Designing an antibody Fv against CowN

The target is the N(2)-fixation sustaining protein CowN from Dechloromonas aromatica.

Target sequence: MPQDCACRKTDRYVSFQDIDCTGNARRLMEHLDRQLSIPGRSTAFWEYFAKKRAGSAAAKPDDLFLIHSNINQFREFFEQWNDSDALSLLLQIEEECC

Starting Fv, numbered sequentially along each chain: VH: EVQLVESGGGLVQPGRSLRLSCTASGFTFSSGFVDWVRQAPGKGLEWVAEILILPDISHTEYAESVKGRFTISRDDSKSIVYLQMNSLRTEDTALYYCTRLYSVYDDDGTSVLMDVWGKGTTVTVSS VL: DIQMTQSPSSVSASVGDRVTITCRASQSNPFFLNWYQQKPGKAPKLLIYKAKILASGVPSRFSGSGSGTDFTLTISSLQPEDFASYFCQQSSLDSYTFGGGTKVEME

Structure prediction before any mutation:
Amino acid sequence: MPQDCACRKTDRYVSFQDIDCTGNARRLMEHLDRQLSIPGRSTAFWEYFAKKRAGSAAAKPDDLFLIHSNINQFREFFEQWNDSDALSLLLQIEEECC
Amino acid sequence: EVQLVESGGGLVQPGRSLRLSCTASGFTFSSGFVDWVRQAPGKGLEWVAEILILPDISHTEYAESVKGRFTISRDDSKSIVYLQMNSLRTEDTALYYCTRLYSVYDDDGTSVLMDVWGKGTTVTVSS
Amino acid sequence: DIQMTQSPSSVSASVGDRVTITCRASQSNPFFLNWYQQKPGKAPKLLIYKAKILASGVPSRFSGSGSGTDFTLTISSLQPEDFASYFCQQSSLDSYTFGGGTKVEME
């Protein structure tokens, strides 16, 4: 279960809304997969990453963990290919989903 | 055209060593995963080992049955992947295939599959 | 490790028959199951990936189905070139597990 993000530094409201960290992580992975399906955009790192998404027999990491563990790779990739919607979503995940 | 050729198989006694080679054409090994899969006579397929080397990532994995005895390595200057097999046992007798992994990316996500296989090289471990 | 149970271990069939092969994984995997065909004396050939998508050049008489832990390969009308062994396979970062195989042979 994704944890509510304590990184929401400016949220001073007396009420809170549920943050869909699992859903947002899944949506970011959908952006990644669309980009990687375009010929010439995958690299050996993303091949390695694909195997990390499968996990091991002992453990399978969730999407949020994989995104945070590789945040700079995601940012550089989406910047390289000018996916501004994915960059905005990545920033949202960084701010809301520690 | 991507092709893989295995070599180095032969007849050896238990406890001895043998080194297999996998040579590629049509791609370089630095661009993707390379795996060894073996098949004992009349039996099914068994994955053996895997290698990928990146500037910041050195990845090798081994099946439990060969850990500590087999070592996979790569010579980028020659586009060759090696499988060093030490302390060989009769149950290591098999046809050894070299194979390349291929990733498929689509709306449902990513899968990794073995799309290019060599013809194999035979290792027989017998007294 | 993920255990793959494939059945039957062999099937005798005639040209034109419908053949069904099953594969059961010990746990669910976000990657779909792959199927390989291996003819005698040849290397395996990818047949189906993501449980149901045919690899390039694979005839439409082959189909795959299932998700989670239970998967099925079906040959709707067996042809002479389909007498072969079939393997399911599931992959992860640190291992690949093949099913035990199913030999489809002429009755």
């Amino acid at each position: 279960m994704p944890q509510d993000c304590a990184c929401r530094k400016t949220d001073r409201y007396v009420s809170f809304q549920d943050i869909d960290c699992t859903g947002n992580a899944r949506r970011l992975m959908e952006h990644l997969d669309r980009q990687l399906s375009i010929p010439g955009r995958s690299t050996a790192f993303w091949e390695y990453f694909a195997k990390k998404r499968a996990g091991s027999a002992a453990a399978k990491p969730d999407d949020l963990f994989l995104i945070h563990s590789n945040i700079n790779q995601f940012r550089e990739f989406f910047e390289q290919w000018n996916d501004s919607d994915a960059l905005s979503l990545l920033l949202q995940i960084e701010e809301e989903c520690c | 055209e991507v092709q893989l050729v295995e070599s180095g198989g032969g007849l050896v006694q238990p406890g001895r060593s043998l080194r297999l080679s996998c040579t590629a054409s049509g791609f370089t090994f630095s661009s993707g995963f390379v795996d060894w899969v073996r098949q004992a006579p009349g039996k099914g397929l068994e994955w053996v080992a895997e290698i990928l080397i990146l500037p910041d990532i050195s990845h090798t994995e081994y099946a439990e049955s060969v850990k500590g005895r087999f070592t996979i390595s790569r010579d980028d200057s020659k586009s060759i992947v090696y499988l060093q097999m030490n302390s060989l046992r009769t149950e290591d007798t098999a046809l050894y295939y070299c194979t390349r992994l291929y990733s498929v990316y689509d709306d449902d996500g990513t899968s990794v599959l073995m799309d290019v296989w060599g013809k194999g090289t035979t290792v027989t471990v017998s007294s | 490790d993920i255990q793959m149970t494939q059945s039957p271990s062999s099937v005798s069939a005639s040209v034109g028959d419908r053949v069904t092969i099953t594969c059961r994984a010990s746990q669910s995997n976000p990657f779909f199951l792959n199927w390989y065909q291996q003819k005698p004396g040849k290397a395996p050939k990818l047949l189906i990936y993501k449980a149901k998508i045919l690899a390039s050049g694979v005839p439409s008489r082959f189909s795959g189905s299932g998700s989670g832990t239970d998967f099925t390969l079906t040959i709707s009308s067996l042809q002479p070139e389909d007498f072969a062994s079939y393997f399911c396979q599931q992959s992860s970062l640190d291992s690949y597990t093949f099913g035990g195989g199913t030999k489809v042979e002429m009755e």

All structures here are computer models, and the effects on binding are predicted from them rather than measured.

The starting Fv is the first baseline, and it has no reliable pose on CowN from which to read contacts. What does heavy D107->V, which removes a charge from CDR-H3, do to it?

Result: Predicted affinity is about the same, and the pose is still uncertain.

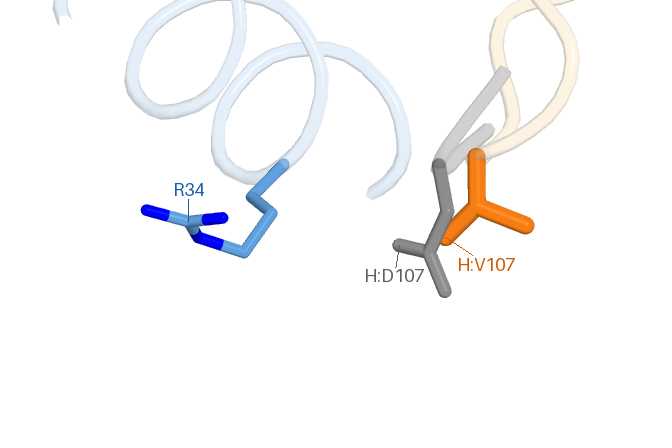
Heavy D107->V near target R34, with the old side chain gray, the new one orange and the target blue. Only one of the repeated predictions is pictured each time, with dashes for its possible hydrogen bonds; a bond that most other predictions lack is treated as absent in the text.

What if light P30->D adds a charge to CDR-L1 instead?

Result: The design is predicted to bind about as well as the baseline, again without a definite pose.

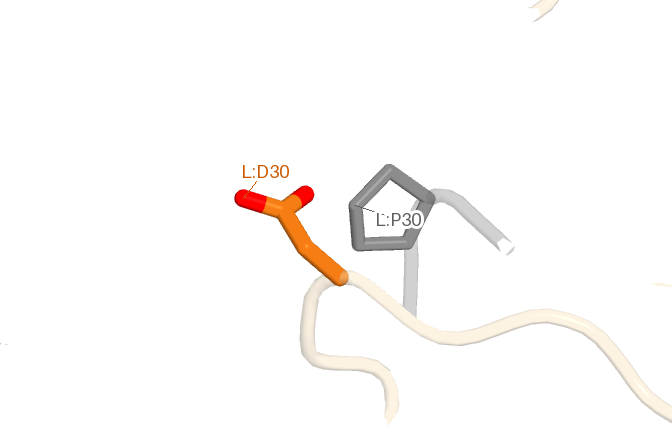
Light P30->D, with the old binder overlaid on the new pose and no target residue near enough to draw.

How does the Fv respond to heavy F33->Q/L101->D/D106->W, which makes two hydrophobic positions polar and an acidic one aromatic?

Result: Predicted affinity falls. No dependable contacts are available to explain why.

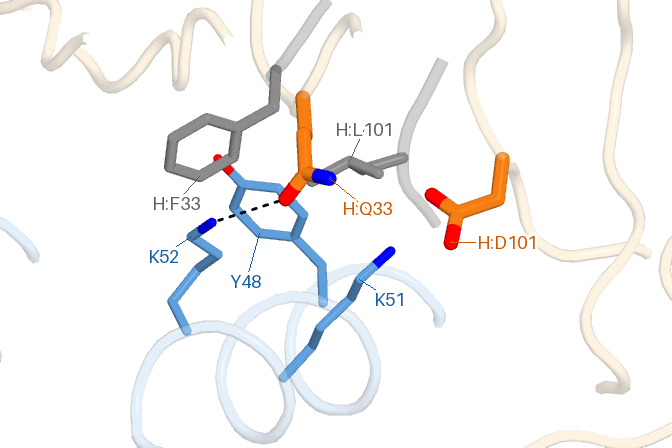
Heavy F33->Q/L101->D near target Y48, K51 and K52, with the old binder overlaid on the new pose.

What comes of bringing in two tryptophans and a valine with heavy I57->W and light P30->V/Y96->W?

Result: Predicted binding hardly moves, and the added bulk does not settle the pose.

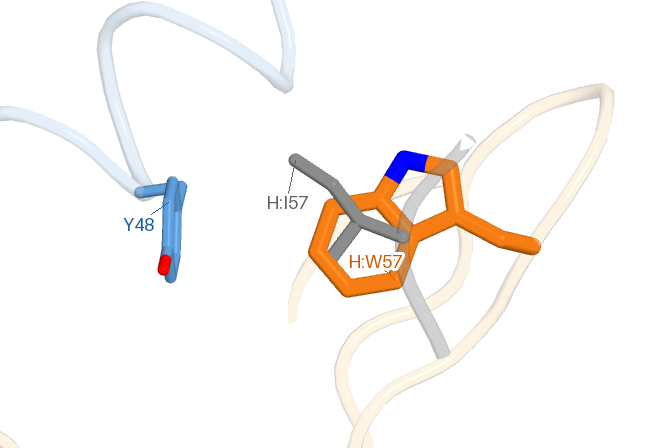
Heavy I57->W near target Y48, with the old binder overlaid on the new pose.

What about heavy L52->I/Y105->R with light D94->S, which shifts the loops toward positive charge?

Result: This design is predicted to bind worse, and its placement is too uncertain to suggest a cause. The starting Fv remains the baseline.

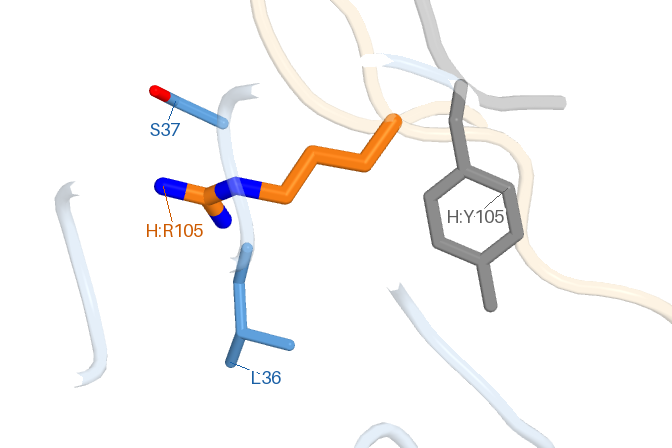
Heavy Y105->R near target L36 and S37, with the old binder overlaid on the new pose.

What happens when heavy Y105->F/D106->T/V112->F makes CDR-H3 less polar?

Result: Predicted affinity rises, a defined pose appears, and this design becomes the baseline. Heavy F105 lies against target L36, S42, E47 and A50, heavy F112 rests on target A50 and K51, and heavy T106 grazes target D33. The two rings plausibly anchor the loop on this largely helical surface, though no single replacement can be given the credit.

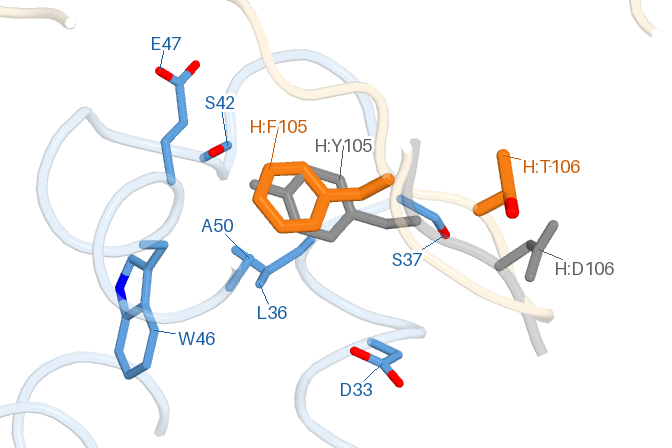
Heavy Y105->F/D106->T with target D33, L36, S37, S42, W46, E47 and A50.

Heavy S103 now sits against target E47, heavy T106 grazes target D33, and light S92 brushes target K51 and G55. What follows from enlarging all three with heavy S103->H/T106->Q and light S92->T?

Result: The design is predicted to bind worse and is set aside. Heavy H103 additionally reaches target A50 and heavy Q106 skims target D33 and S37, while light T92 has no consistent contact. These small shifts do not identify the cause.

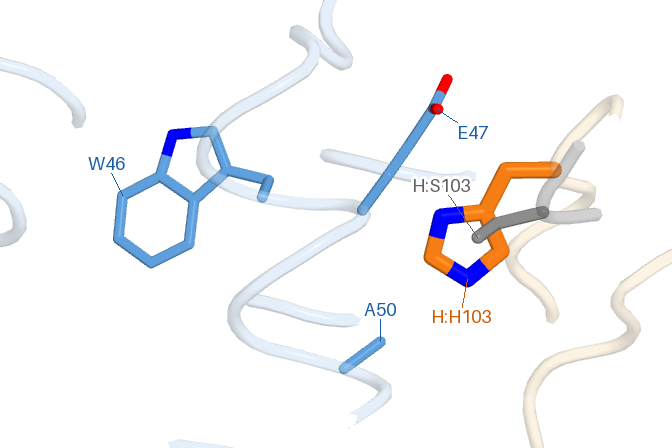
Heavy S103->H with target W46, E47 and A50.

In CDR-L3, light L93 lies along target K51, G55 and S56, with a hydrogen bond between its backbone and that of G55. Light S92 and heavy D107 make only glancing contacts, the latter with target R34. How does heavy D107->V with light S92->L/L93->S fare?

Result: Predicted affinity holds level, and the baseline stays. Heavy V107 settles against target R34, light L92 brushes target K51, and light S93 hydrogen bonds to target K51 and G55 but no longer reaches S56. Gains and losses may cancel.

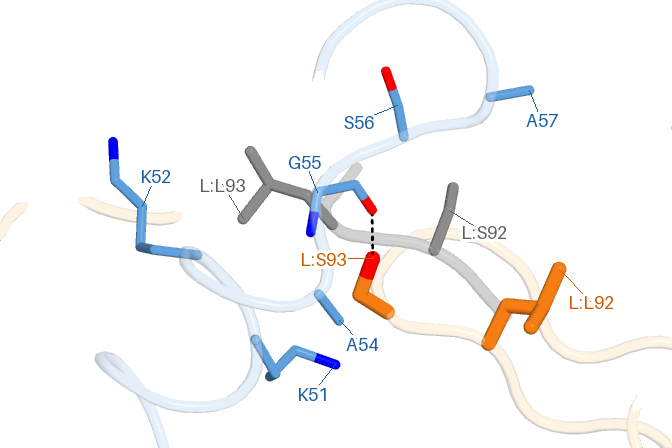
Light S92->L/L93->S with target K51, K52 and A54 through A57.

In CDR-H1, heavy F33 spans target E47, Y48 and K51, and heavy G32 just reaches target A44. Light D94 skims target S56. What is the effect of heavy G32->F/F33->L with light D94->L?

Result: Predicted binding is similar, so nothing is carried forward. Heavy L33 keeps only target Y48, while light L94 packs against target Y48 and K51 and makes backbone hydrogen bonds to K51 and G55. Contacts also shift in CDR-H2 and CDR-H3, so the rearranged interface may compensate for the missing ring.

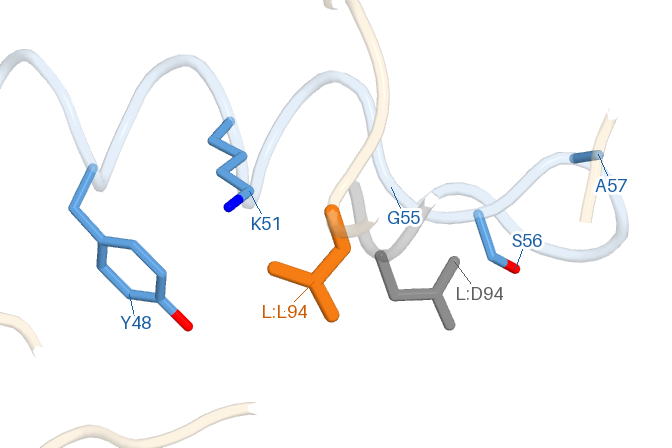
Light D94->L with target Y48, K51, G55, S56 and A57.

What if that same ring, lying across target E47, Y48 and K51, is changed alone by heavy F33->N?

Result: Predicted affinity falls sharply, and the Fv no longer has a clear pose. A small polar amide probably cannot cover the tyrosine ring and the neighbouring side-chain stems. That fits the earlier mixed designs, where leucine here is tolerated and glutamine accompanies a loss.

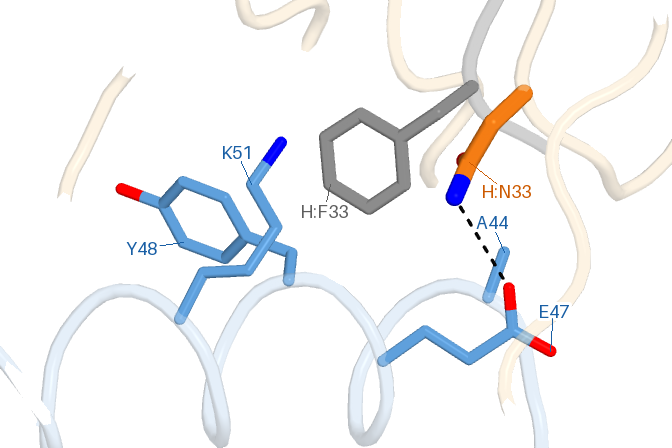
Heavy F33->N with target A44, E47, Y48 and K51.

Heavy D107 makes faint contact with target R34. What does a more rigid residue do there, in heavy D107->P?

Result: Predicted affinity is essentially unchanged, and so is the baseline. The proline rests on target R34 and light D94 gains a salt bridge to target K51, but heavy L54 and I57 lose target F45, perhaps an even trade.

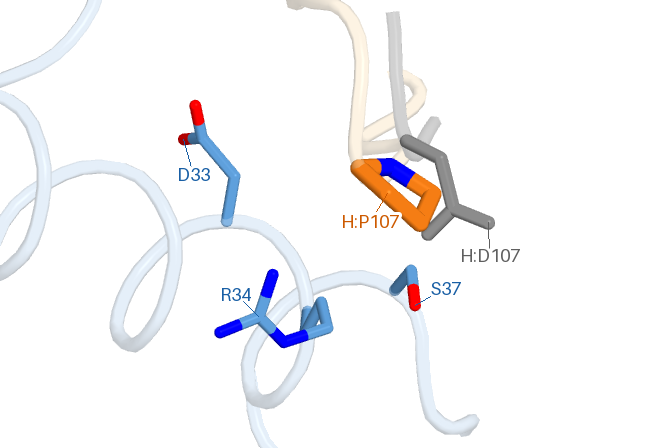
Heavy D107->P with target D33, R34 and S37.

Heavy S103 sits against target E47. How does heavy S103->V compare?

Result: The design is predicted to bind better and becomes the baseline. Valine meets the same glutamate, while heavy I57 loses target F45 and heavy T110 eases off target A50. No new contact explains the gain, but a compact nonpolar side chain may fit the glutamate's carbon stem better than serine or the bulkier histidine.

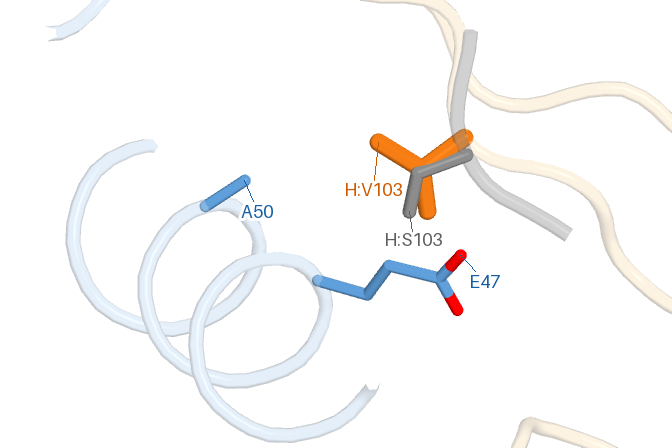
Heavy S103->V with target E47 and A50.

Heavy S31 grazes target A44, heavy T106 target D33 and S37, and light Q27 target A57. What happens at these edges with heavy S31->V/T106->F and light Q27->S?

Result: Predicted affinity probably falls, and the replacements are dropped. Heavy V31 sits closer on target A44, but heavy F106 still only skims the surface and light S27 loses steady contact. CDR-L3 gains contacts while heavy H59 leaves target Y48, so the cause is unclear.

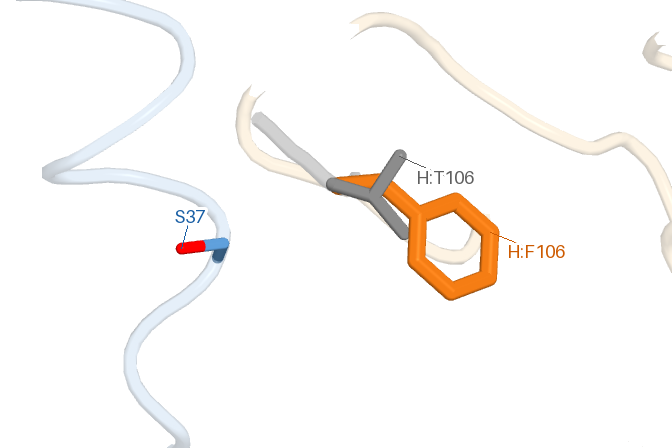
Heavy T106->F with target S37.

Heavy I57 leans on target Y48, heavy L101 brushes target K51, and light L93 packs against target K51 and G55, with a backbone hydrogen bond to the lysine. What comes of heavy I57->W/L101->Q with light L93->D?

Result: This design is predicted to bind far worse. Heavy W57 keeps target Y48, heavy Q101 hydrogen bonds to target K51, and light D93 forms a salt bridge with target K52. However, heavy F33, F105 and F112 lose target Y48, W46 and A54, respectively. The new polar bonds may not repay the lost packing and the cost of shedding water.

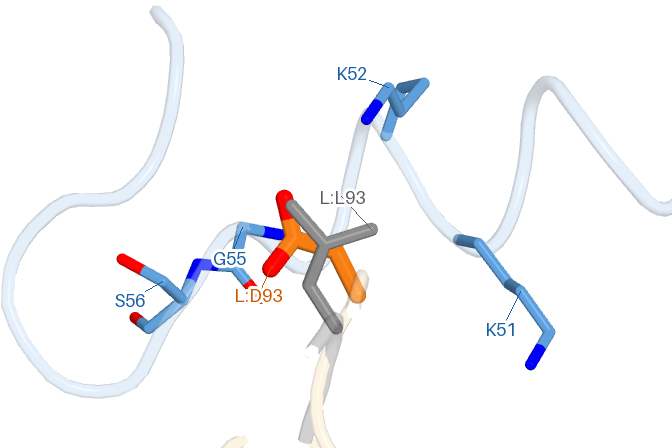
Light L93->D with target K51, K52, G55 and S56.

In the current baseline, heavy D107 has no lasting contact with CowN. What does heavy D107->V do in this setting?

Result: Predicted binding stays level, and the replacement is not kept. The valine just reaches target R34 and S37, while heavy F112 slips off target A54.

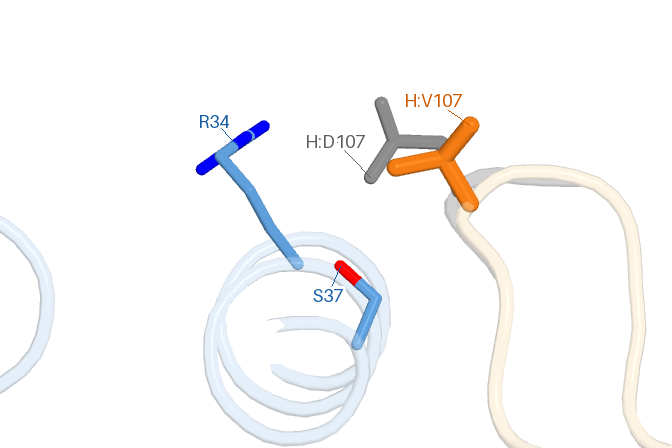
Heavy D107->V with target R34 and S37.

Heavy T106 lightly touches target D33 and S37. What if heavy T106->D restores the starting residue?

Result: Predicted affinity probably falls, so threonine stays. The aspartate brushes only target S37, and heavy F105 and F112 lose target W46 and A50, respectively. Repulsion from target D33 may be nudging the loop.

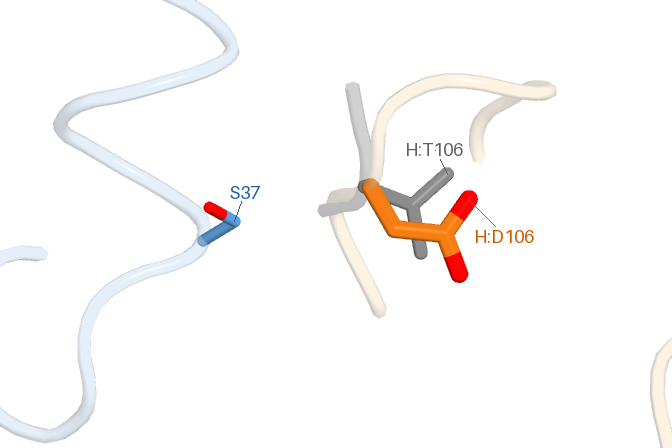
Heavy T106->D with target S37.

Neither heavy V104 nor heavy D107 holds a steady contact, and heavy T110 grazes target D33 and A50. How does heavy V104->R/D107->V/T110->A turn out?

Result: Predicted affinity rises greatly, and all three replacements are kept. Heavy V107 packs against target R34, heavy A110 grazes target A50, and light F32 gains target A54, while heavy R104 has no stable partner on CowN. These contacts do not explain so large a gain. Since heavy D107->V alone is neutral, the other replacements or the combination must matter, perhaps through loop shape or overall charge.

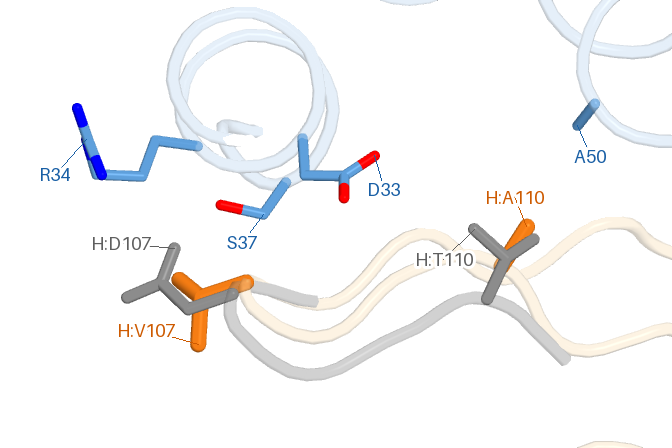
Heavy D107->V/T110->A with target D33, R34, S37 and A50.

This design is the best overall. It carries heavy S103->V/V104->R/Y105->F/D106->T/D107->V/T110->A/V112->F, all in CDR-H3, and is predicted to bind far better than the starting Fv, with a confidently modelled interface.

Final Fv: VH: EVQLVESGGGLVQPGRSLRLSCTASGFTFSSGFVDWVRQAPGKGLEWVAEILILPDISHTEYAESVKGRFTISRDDSKSIVYLQMNSLRTEDTALYYCTRLYVRFTVDGASFLMDVWGKGTTVTVSS VL: DIQMTQSPSSVSASVGDRVTITCRASQSNPFFLNWYQQKPGKAPKLLIYKAKILASGVPSRFSGSGSGTDFTLTISSLQPEDFASYFCQQSSLDSYTFGGGTKVEME

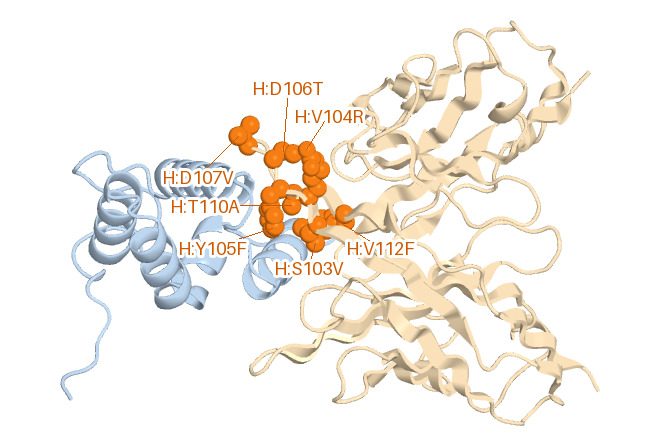
The final complex, with CowN pale blue, the Fv pale orange and the side chains that differ from the start as orange spheres.

Against CowN, the predictions favor nonpolar coverage of the helical stretch from target A44 to A54. Three phenylalanines are central: heavy F33 over target E47, Y48 and K51; heavy F105 against target L36, S42, W46, E47 and A50; and heavy F112 on target A50, K51 and A54. Beside them, valine is preferred to serine at heavy 103, on target E47. Heavy L52, I57 and H59 surround target Y48, heavy L54 covers target A44, and light F32 meets target A54.

The modelled polar contacts centre on target K51, which takes a salt bridge from heavy E50 and a hydrogen bond from light Y96. Light L93 packs against that lysine and bonds to the backbone of target G55. Near target D33 and R34, the predictions lean toward a small neutral residue at heavy 106 and accept several residues at heavy 107, while heavy R104, V107 and A110 are favored as a set.

The predictions argue against a small polar residue at heavy 33 and, less firmly, an acid at heavy 106. Polar replacements at heavy 101 appear only in designs that lose predicted affinity, though never alone. Extra hydrogen bonds and salt bridges are not favored when the aromatic packing loosens along with them.